Designing an antibody Fv against a DUF4164 family protein

The target was a DUF4164 family protein from Hyphomicrobiales: MSLTDPTSLSAAELADRIAILRDNIRQITEQAASQSGAADEERNADRLAQQSEELDALLKEQERRLSK

The starting Fv, numbered sequentially along each chain, was: VH: QVQLVQSGAEVKKPGASVKVSCKASGYNISYYSTNWMRQAPGQGLEWMGWINASLGIIKYADKFQGRVTFTLDTSISTAYMELSRLRSDDTAVYYCARRSPSSGALEYWGQGTLVTVSS VL: DVVMTQSPLSLPVTLGQPASISCRSSQSLLYSDGNNYLHWYLQKPGQSPQLLIYKASNRFSGVPDRFSGSGSGTDFTLKISRVEAEDVGVYYCMQSLQSPYTFGQGTKLEIK

The two are predicted to dock like this:
């Protein structure tokens, strides 16, 4: 299993995972601003894309639950 | 409940290495940033760095670069900090702490591990 | 590196009186999300540090309402409205906006 199905998470688990991903994205962004080099930039871009994709899926599920 | 329990006090000679363990319970250590700090007797707190396995990032404070290594053993939910080439001014209490993503703060701390470096 | 400067470093206070501790950062701690990544800790004698205030002004769970934090950018203040015996210890400000994360020097609060 690569990604957890957002619909299987409890409300508390969903909120926790969203908070983790937001903080991770902030930390990647902080680190990227202090670094240079093509390898570091590519690796950080990959990390950022992965975290952002998961965050988008979780936010979509959170909004789905609230629109009822 | 989140809890961090550290290994016991150690006495080392200059030039040796020390490895402090930090066992986490109540959460998955892979998903959170584990931070390491130290505090020399009668002195303030000093950040040593952090490890976050889910990001694949380890950050060491410049002062410790080349002497400190952070590792995780996720099978036993334990973080490790190893400090090499010890000198007397490395005598301190060493702490692990988990960063809380929503606050950005270090909410949960281990009890501390006294490392004494004496000749 | 962000330098954190606390004042005073020693704070004798009469029981029941207010106390105030200043923390200044060498760079703004305000992030684009509108939060200041500045936190206050208390280390009671013989204990690990404990979180009091996070993101400049938010009281952590279980912290008495006599503790309050304020400030933004580079200037921050921790206030205790009425000091109690259990408030004795060393207070630290800490920034977690950028690596290396840094602490103030500490303010030792004592009852005189």
């Amino acid at each position: 299993m690569s990604l957890t199905d957002p619909t299987s998470l409890s409300a508390a688990e969903l909120a926790d995972r969203i908070a983790i991903l937001r903080d991770n994205i902030r930390q990647i962004t902080e680190q990227a601003a202090s670094q240079s080099g093509a390898a570091d930039e590519e690796r950080n871009a990959d990390r950022l894309a992965q975290q952002s994709e998961e965050l988008d899926a979780l936010l979509k599920e959170q909004e789905r639950r609230l629109s009822k | 409940q989140v809890q961090l329990v550290q290994s016991g006090a150690e006495v080392k000679k200059p030039g040796a290495s020390v490895k402090v363990s930090c066992k986490a319970s109540g959460y998955n250590i892979s998903y959170y940033s584990t931070n390491w700090m130290r505090q020399a007797p009668g002195q303030g707190l000093e950040w040593m760095g952090w490890i976050n396995a889910s990001l694949g990032i380890i950050k060491y404070a410049d002062k410790f670069q080349g002497r400190v290594t952070f590792t995780l053993d996720t099978s036993i939910s334990t973080a490790y900090m190893e400090l090499s080439r010890l000198r007397s001014d490395d005598t301190a209490v060493y702490y692990c702490a988990r960063r809380s993503p929503s606050s950005g703060a270090l909410e949960y701390w281990g009890q501390g591990t006294l490392v004494t470096v004496s000749s | 590196d962000v330098v954190m400067t606390q004042s005073p470093l020693s704070l004798p206070v009469t029981l029941g009186q207010p106390a105030s501790i200043s923390c200044r950062s060498s760079q703004s701690l305000l992030y684009s999300d509108g939060n200041n990544y500045l936190h206050w800790y208390l280390q009671k004698p013989g204990q690990s540090p404990q979180l009091l205030i996070y993101k400049a002004s938010n009281r952590f769970s279980g912290v008495p309402d006599r503790f309050s934090g304020s400030g933004s950018g580079t200037d921050f203040t921790l206030k205790i409205s009425r000091v109690e015996a259990e408030d004795v210890g060393v207070y630290y400000c800490m920034q977690s906006l950028q690596s290396p994360y840094t602490f103030g020097q500490g303010t030792k609060l004592e009852i005189k």

All structures and effects on binding were computed predictions, not measurements.

Trial 1. The binder with heavy-chain L55E + R99N was predicted to bind less avidly than its parent, the starting design. Leu55 in CDR-H2 had packed against target Asn24, Ile28 and Gln51, while Arg99 in CDR-H3 had formed a salt bridge with target Asp23. The variant could not be placed reliably, so the loss of these contacts was only a plausible explanation.

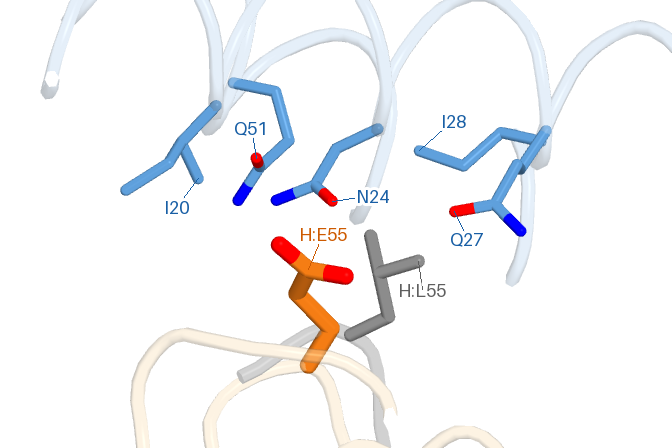
Heavy-chain L55E laid onto the parent's pose, with the old side chain gray, the new one orange, and target Ile20, Asn24, Gln27, Ile28 and Gln51 blue. Dashes in these pictures mark polar contacts in a single prediction; the text counts only contacts that most of the models share.

Trial 2. I'd call heavy-chain S54D + S102A a predicted winner for binding. Ser54 in CDR-H2 had only grazed the target, whereas aspartate formed a salt bridge with target Arg17 and a hydrogen bond to target Asn24. Ala102 in CDR-H3 gave up a faint contact with target Ala19. The new charge pair was the likelier source of the gain, though the substitutions were not separated. Both passed into the new parent.

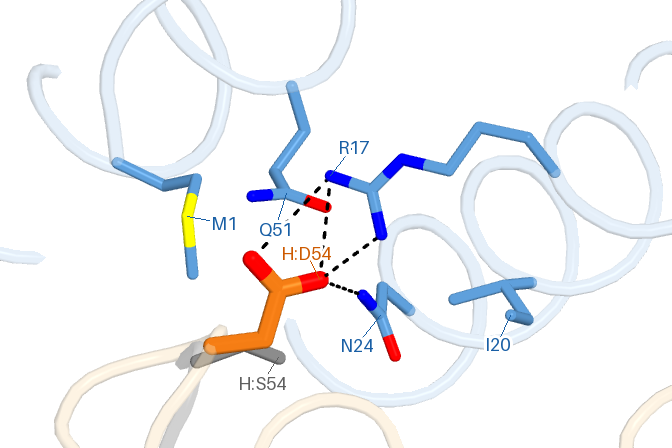
Heavy-chain S54D with target Met1, Arg17, Ile20, Asn24 and Gln51.

Trial 3. Following heavy-chain I57Q + R99N, the modelled complex was about equally stable, and the parent stayed. Ile57 in CDR-H2 had rested against target Gln31 and Arg47. Glutamine kept the Arg47 packing and hydrogen-bonded to target Gln31 and Asn44. Meanwhile, Asn99 reduced the salt bridge with target Asp23 to a hydrogen bond and lost target Gln27. A gain and a loss may have cancelled.

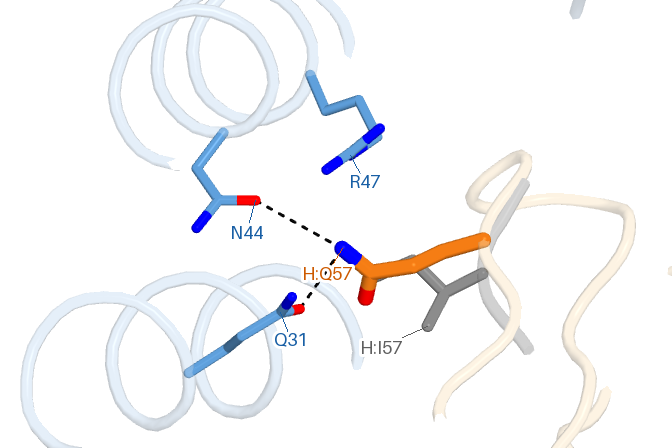
Heavy-chain I57Q with target Gln31, Asn44 and Arg47.

Trial 4. Were heavy-chain I57Q + light-chain Q98E adopted, the target was expected to be held about equally tightly, so neither was kept. Gln57 again hydrogen-bonded to target Gln31 and lay against Arg47. In CDR-L3, Gln98 had packed against target Glu30, but glutamate scarcely reached it, as might be expected between acids.

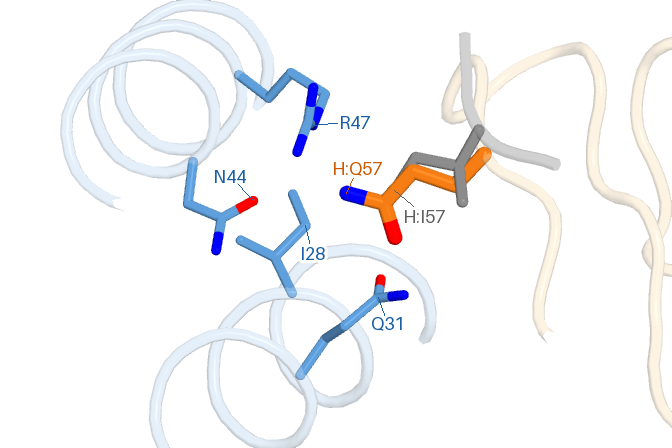
Heavy-chain I57Q with target Ile28, Gln31, Asn44 and Arg47.

Trial 5. The binder with heavy-chain S33R + light-chain Q98S was predicted to bind about as avidly as the parent, which was retained. Ser33 in CDR-H1 had only brushed target Gln27. Arginine hydrogen-bonded to that residue and formed a salt bridge with target Asp23, but also approached the positive target Arg26. On the light chain, Ser98 and the backbone of Ser99 let go of target Glu30, perhaps offsetting any benefit.

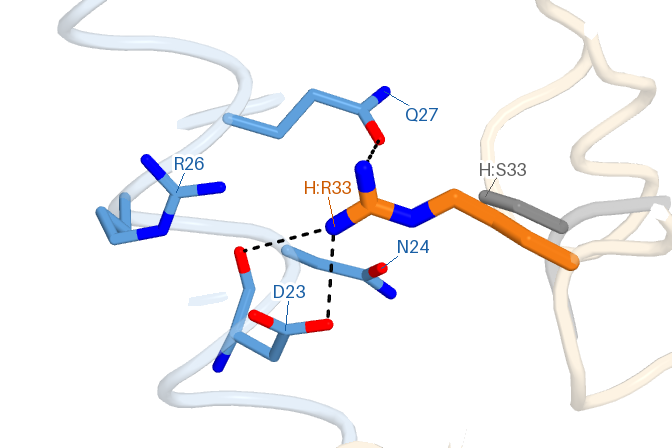
Heavy-chain S33R with target Asp23, Asn24, Arg26 and Gln27.

Trial 6. I'd call heavy-chain R99N + P101S + light-chain S99K a loser for predicted binding, and it was dropped. Heavy-chain Asn99 lost the salt bridge with target Asp23. The ring of Pro101 in CDR-H3 had covered target Ala19, Ile20 and Asp23; serine kept only Ile20 and added a hydrogen bond to target Asp16. Light-chain Lys99 exchanged a backbone hydrogen bond to target Glu30 for a bond to Gln27. The new polar contacts apparently did not repay the lost charge pairing and packing.

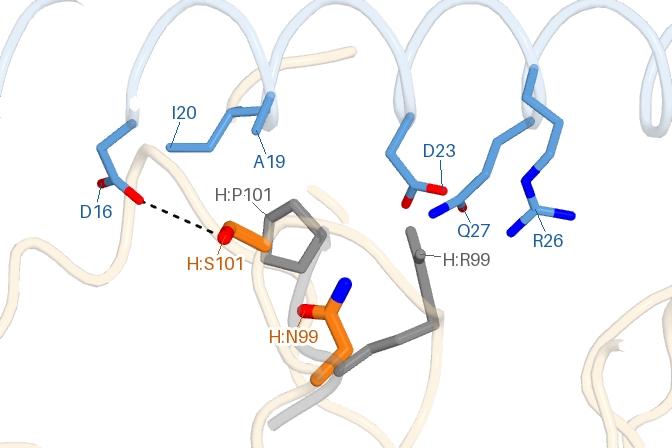
Heavy-chain P101S + R99N with target Asp16, Ala19, Ile20, Asp23, Arg26 and Gln27.

Trial 7. Following heavy-chain S33K + R99N, the complex was computed to be less stable, and the parent stood. Lys33 took over the salt bridge with target Asp23, while Asn99 made no lasting contact. Heavy-chain Pro101 also left Asp23, and backbone hydrogen bonds to target Arg47 and Glu30 disappeared. Supplying the positive charge from another loop thus seemed a poor replacement for Arg99.

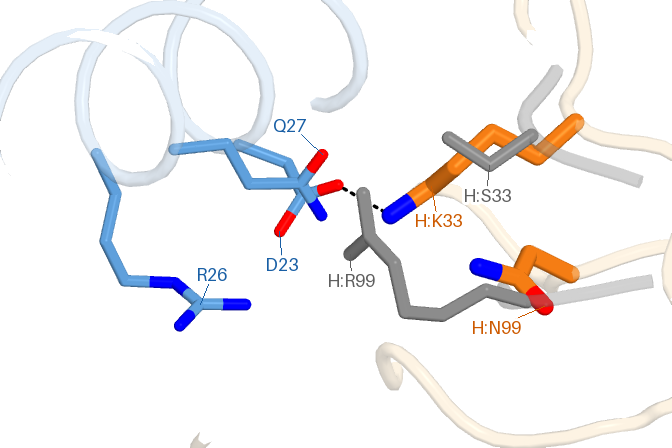
Heavy-chain S33K + R99N with target Asp23, Arg26 and Gln27.

Trial 8. With heavy-chain D54E + R99Q, the target was expected to be held more weakly, so the pair was discarded. Heavy-chain Glu54 preserved the bonds to target Arg17 and Asn24, but its longer side chain came near the target's own Glu54. Neutral Gln99 lost the salt bridge with target Asp23. Either the repulsion or the missing bridge could have been responsible.

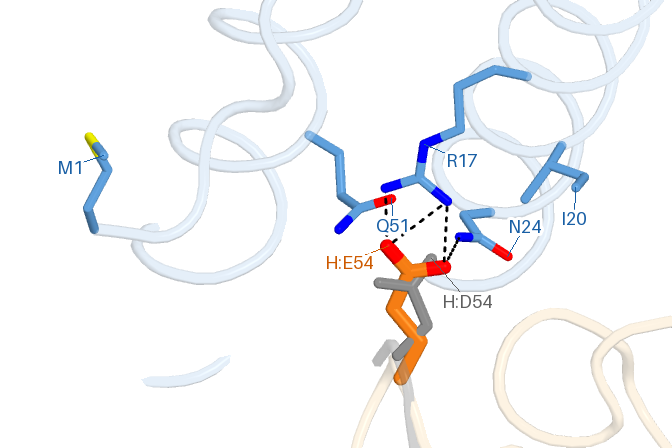
Heavy-chain D54E with target Met1, Arg17, Ile20, Asn24 and Gln51.

Trial 9. The binder with heavy-chain S30T + I57Q + light-chain Q98E was predicted to bind about as avidly as the parent and was not taken forward. Heavy-chain position 30 in CDR-H1 made no consistent contact as serine or threonine. Gln57 traded isoleucine's packing for a hydrogen bond to target Asn44, and light-chain Glu98 put its negative charge beside target Glu30, which may have masked a gain.

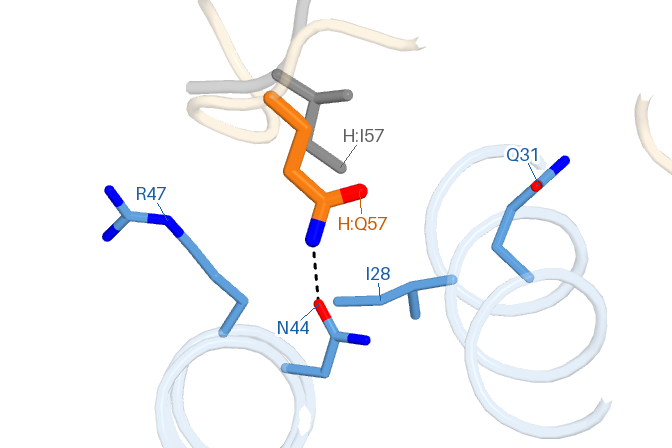
Heavy-chain I57Q with target Ile28, Gln31, Asn44 and Arg47.

Trial 10. I'd call heavy-chain Y31F + D54N a predicted loser for binding, which left the parent unchanged. Position 31 in CDR-H1 was marginal to the interface with either ring. Asn54, similar to aspartate in shape but uncharged, lost the salt bridge with target Arg17 and the hydrogen bond to Asn24. This supported the inference that negative charge mattered here.

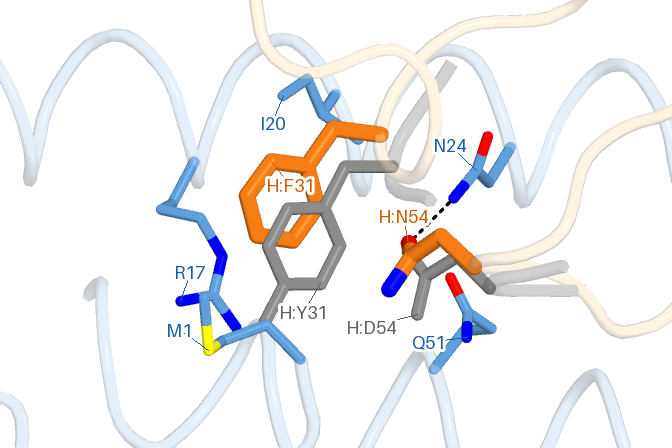
Heavy-chain Y31F + D54N with target Met1, Arg17, Ile20, Asn24 and Gln51.

Trial 11. Following heavy-chain Y32Q + S33L + light-chain Y37N, the modelled complex was less stable, and the variant was set aside. Tyr32 in CDR-H1 had lain against target Ile20, and Tyr37 in CDR-L1 against target Arg26. The smaller amides largely surrendered these contacts. Leu33 gained packing on target Gln27, apparently too little to make up for the broad aromatic surfaces.

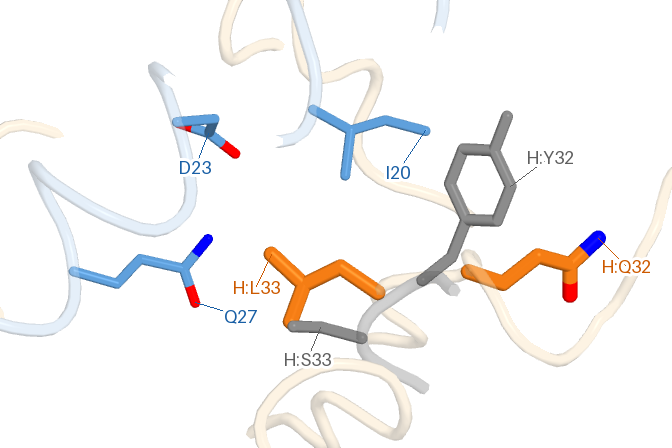
Heavy-chain Y32Q + S33L with target Ile20, Asp23 and Gln27.

Trial 12. Were heavy-chain Y32F + P101H adopted, the target was predicted to be held more weakly, so the parent was kept. Phe32 no longer settled on target Ile20. His101 hydrogen-bonded to target Asp23 but lost proline's contact with Ala19. Farther off, the salt bridge between heavy-chain Asp54 and target Arg17 broke, suggesting that the substitutions disturbed the fit along the helix.

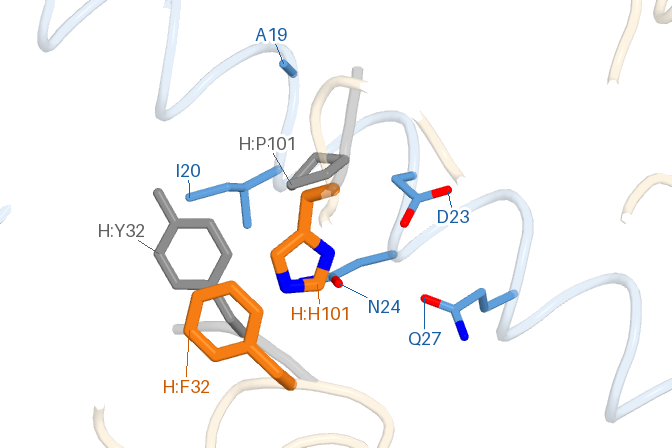
Heavy-chain Y32F + P101H with target Ala19, Ile20, Asp23, Asn24 and Gln27.

Trial 13. The binder with heavy-chain S30T + A53P + I57Q was expected to bind more avidly, and it became the parent. Gln57 hydrogen-bonded to target Gln31 and Asn44 while still resting on Arg47. New packing joined heavy-chain Leu55 to target Arg47, heavy-chain Lys59 to Gln31, and light-chain Tyr31 to Glu30, although light-chain Ser99 lost its bond to Glu30. Neither Thr30 nor Pro53 engaged the target steadily. Since the related set in trial 9 had been neutral, proline may have helped by stiffening CDR-H2, but that set also carried light-chain Q98E, so the comparison was imperfect.

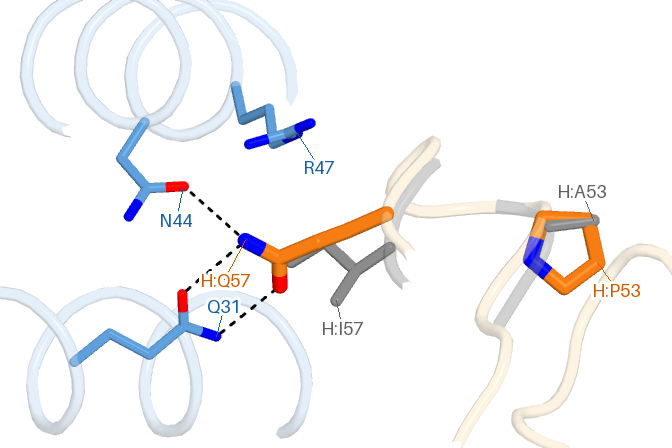
Heavy-chain A53P + I57Q with target Gln31, Asn44 and Arg47.

Trial 14. I'd call heavy-chain G56L + P101A + light-chain L97P a loser for predicted binding by a wide margin, and none was retained. Leu56 in CDR-H2 replaced glycine's backbone hydrogen bond to target Arg47 with packing, and the smaller Ala101 lost target Asp23. Pro97 in CDR-L3 lost leucine's backbone bond to target Arg26 and its packing on Glu30. Light-chain Asp33 gained a salt bridge with Arg26, without rescuing the design. Removing glycine and exchanging prolines can reshape a backbone, so several loops may have suffered at once.

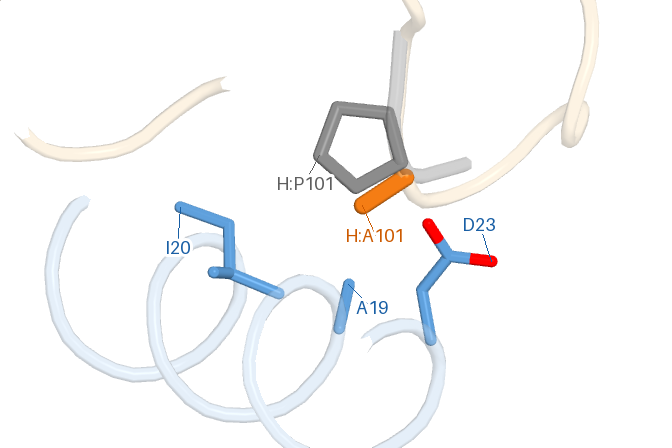
Heavy-chain P101A with target Ala19, Ile20 and Asp23.

Trial 15. Following heavy-chain Q57E + R99P, the complex was predicted to be less stable, and the parent remained. Glu57 gained a salt bridge with target Arg47 but lost the hydrogen bond to Asn44. Pro99 abandoned arginine's contacts with target Asp23 and Gln27, and the binder shifted on the target. The loss in CDR-H3 probably outweighed the new charge pair.

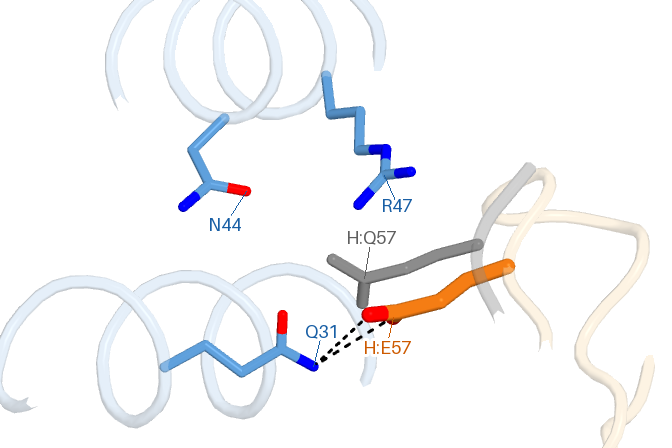
Heavy-chain Q57E with target Gln31, Asn44 and Arg47.

Trial 16. With heavy-chain S33K + light-chain L29V, the target was expected to be held more tightly, and both were adopted. Where Ser33 had lacked a stable contact, lysine hydrogen-bonded to target Gln27, despite lying near target Arg26. Heavy-chain Trp50, Asn52 and Gln57 also engaged Gln27, while heavy-chain Arg99 and light-chain Tyr101 released it. Unlike in trial 7, Arg99 was still there to pair with target Asp23. Position 29 in CDR-L1 stayed off the interface, though an indirect contribution could not be excluded.

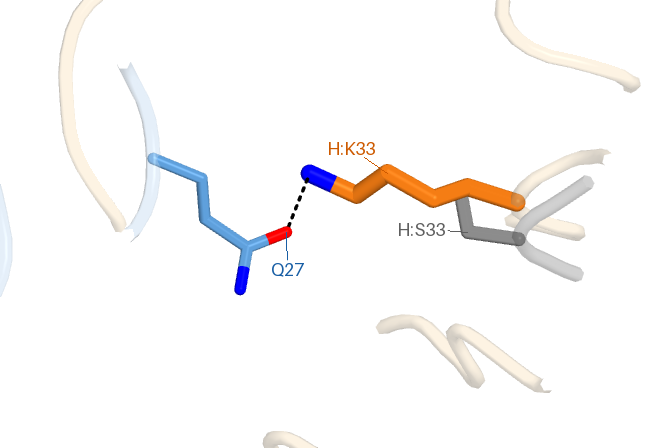
Heavy-chain S33K with target Gln27.

The best design overall came from trial 16 and carried heavy-chain S30T + S33K + A53P + S54D + I57Q + S102A + light-chain L29V. It was predicted to bind far better than the start, with a confidently modelled interface. Its sequence was: VH: QVQLVQSGAEVKKPGASVKVSCKASGYNITYYKTNWMRQAPGQGLEWMGWINPDLGQIKYADKFQGRVTFTLDTSISTAYMELSRLRSDDTAVYYCARRSPASGALEYWGQGTLVTVSS VL: DVVMTQSPLSLPVTLGQPASISCRSSQSVLYSDGNNYLHWYLQKPGQSPQLLIYKASNRFSGVPDRFSGSGSGTDFTLKISRVEAEDVGVYYCMQSLQSPYTFGQGTKLEIK

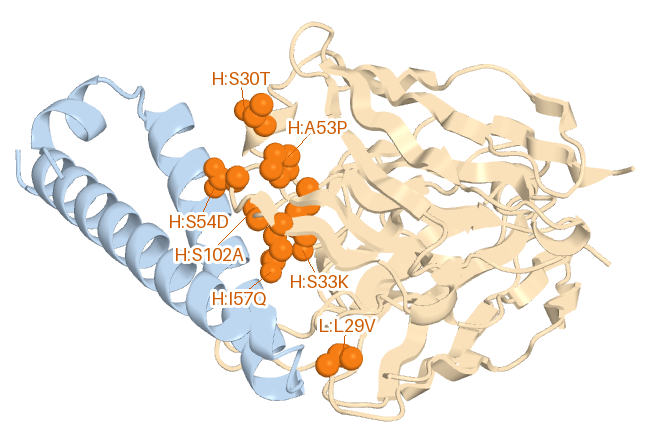
The whole final complex, with the target pale blue, the binder pale orange, and side chains that differ from the start as orange spheres.

The predictions favored a binder that matched the charges on the target's helical face: aspartate at heavy-chain 54 for target Arg17, and arginine at heavy-chain 99 for target Asp23. They also favored, in combination with other substitutions, long hydrogen-bonding side chains at heavy-chain 33 and 57, with lysine reaching target Gln27 and glutamine reaching Gln27, Gln31 and Asn44, possibly supported by heavy-chain Pro53.

Packing came from rings and nonpolar side chains: heavy-chain Tyr32 and Pro101 around target Ile20, heavy-chain Trp50 on Gln27, heavy-chain Leu55 by Ile28, and light-chain Tyr31 and Tyr37 on Arg26. Heavy-chain Gly56 and light-chain Leu97 supplied backbone hydrogen bonds. Although no substitution was tested alone, the predictions generally argued against neutralizing heavy-chain 54 or 99, replacing the contacting tyrosines or Pro101, or disturbing those backbone bonds, even in exchange for a new hydrogen bond or salt bridge.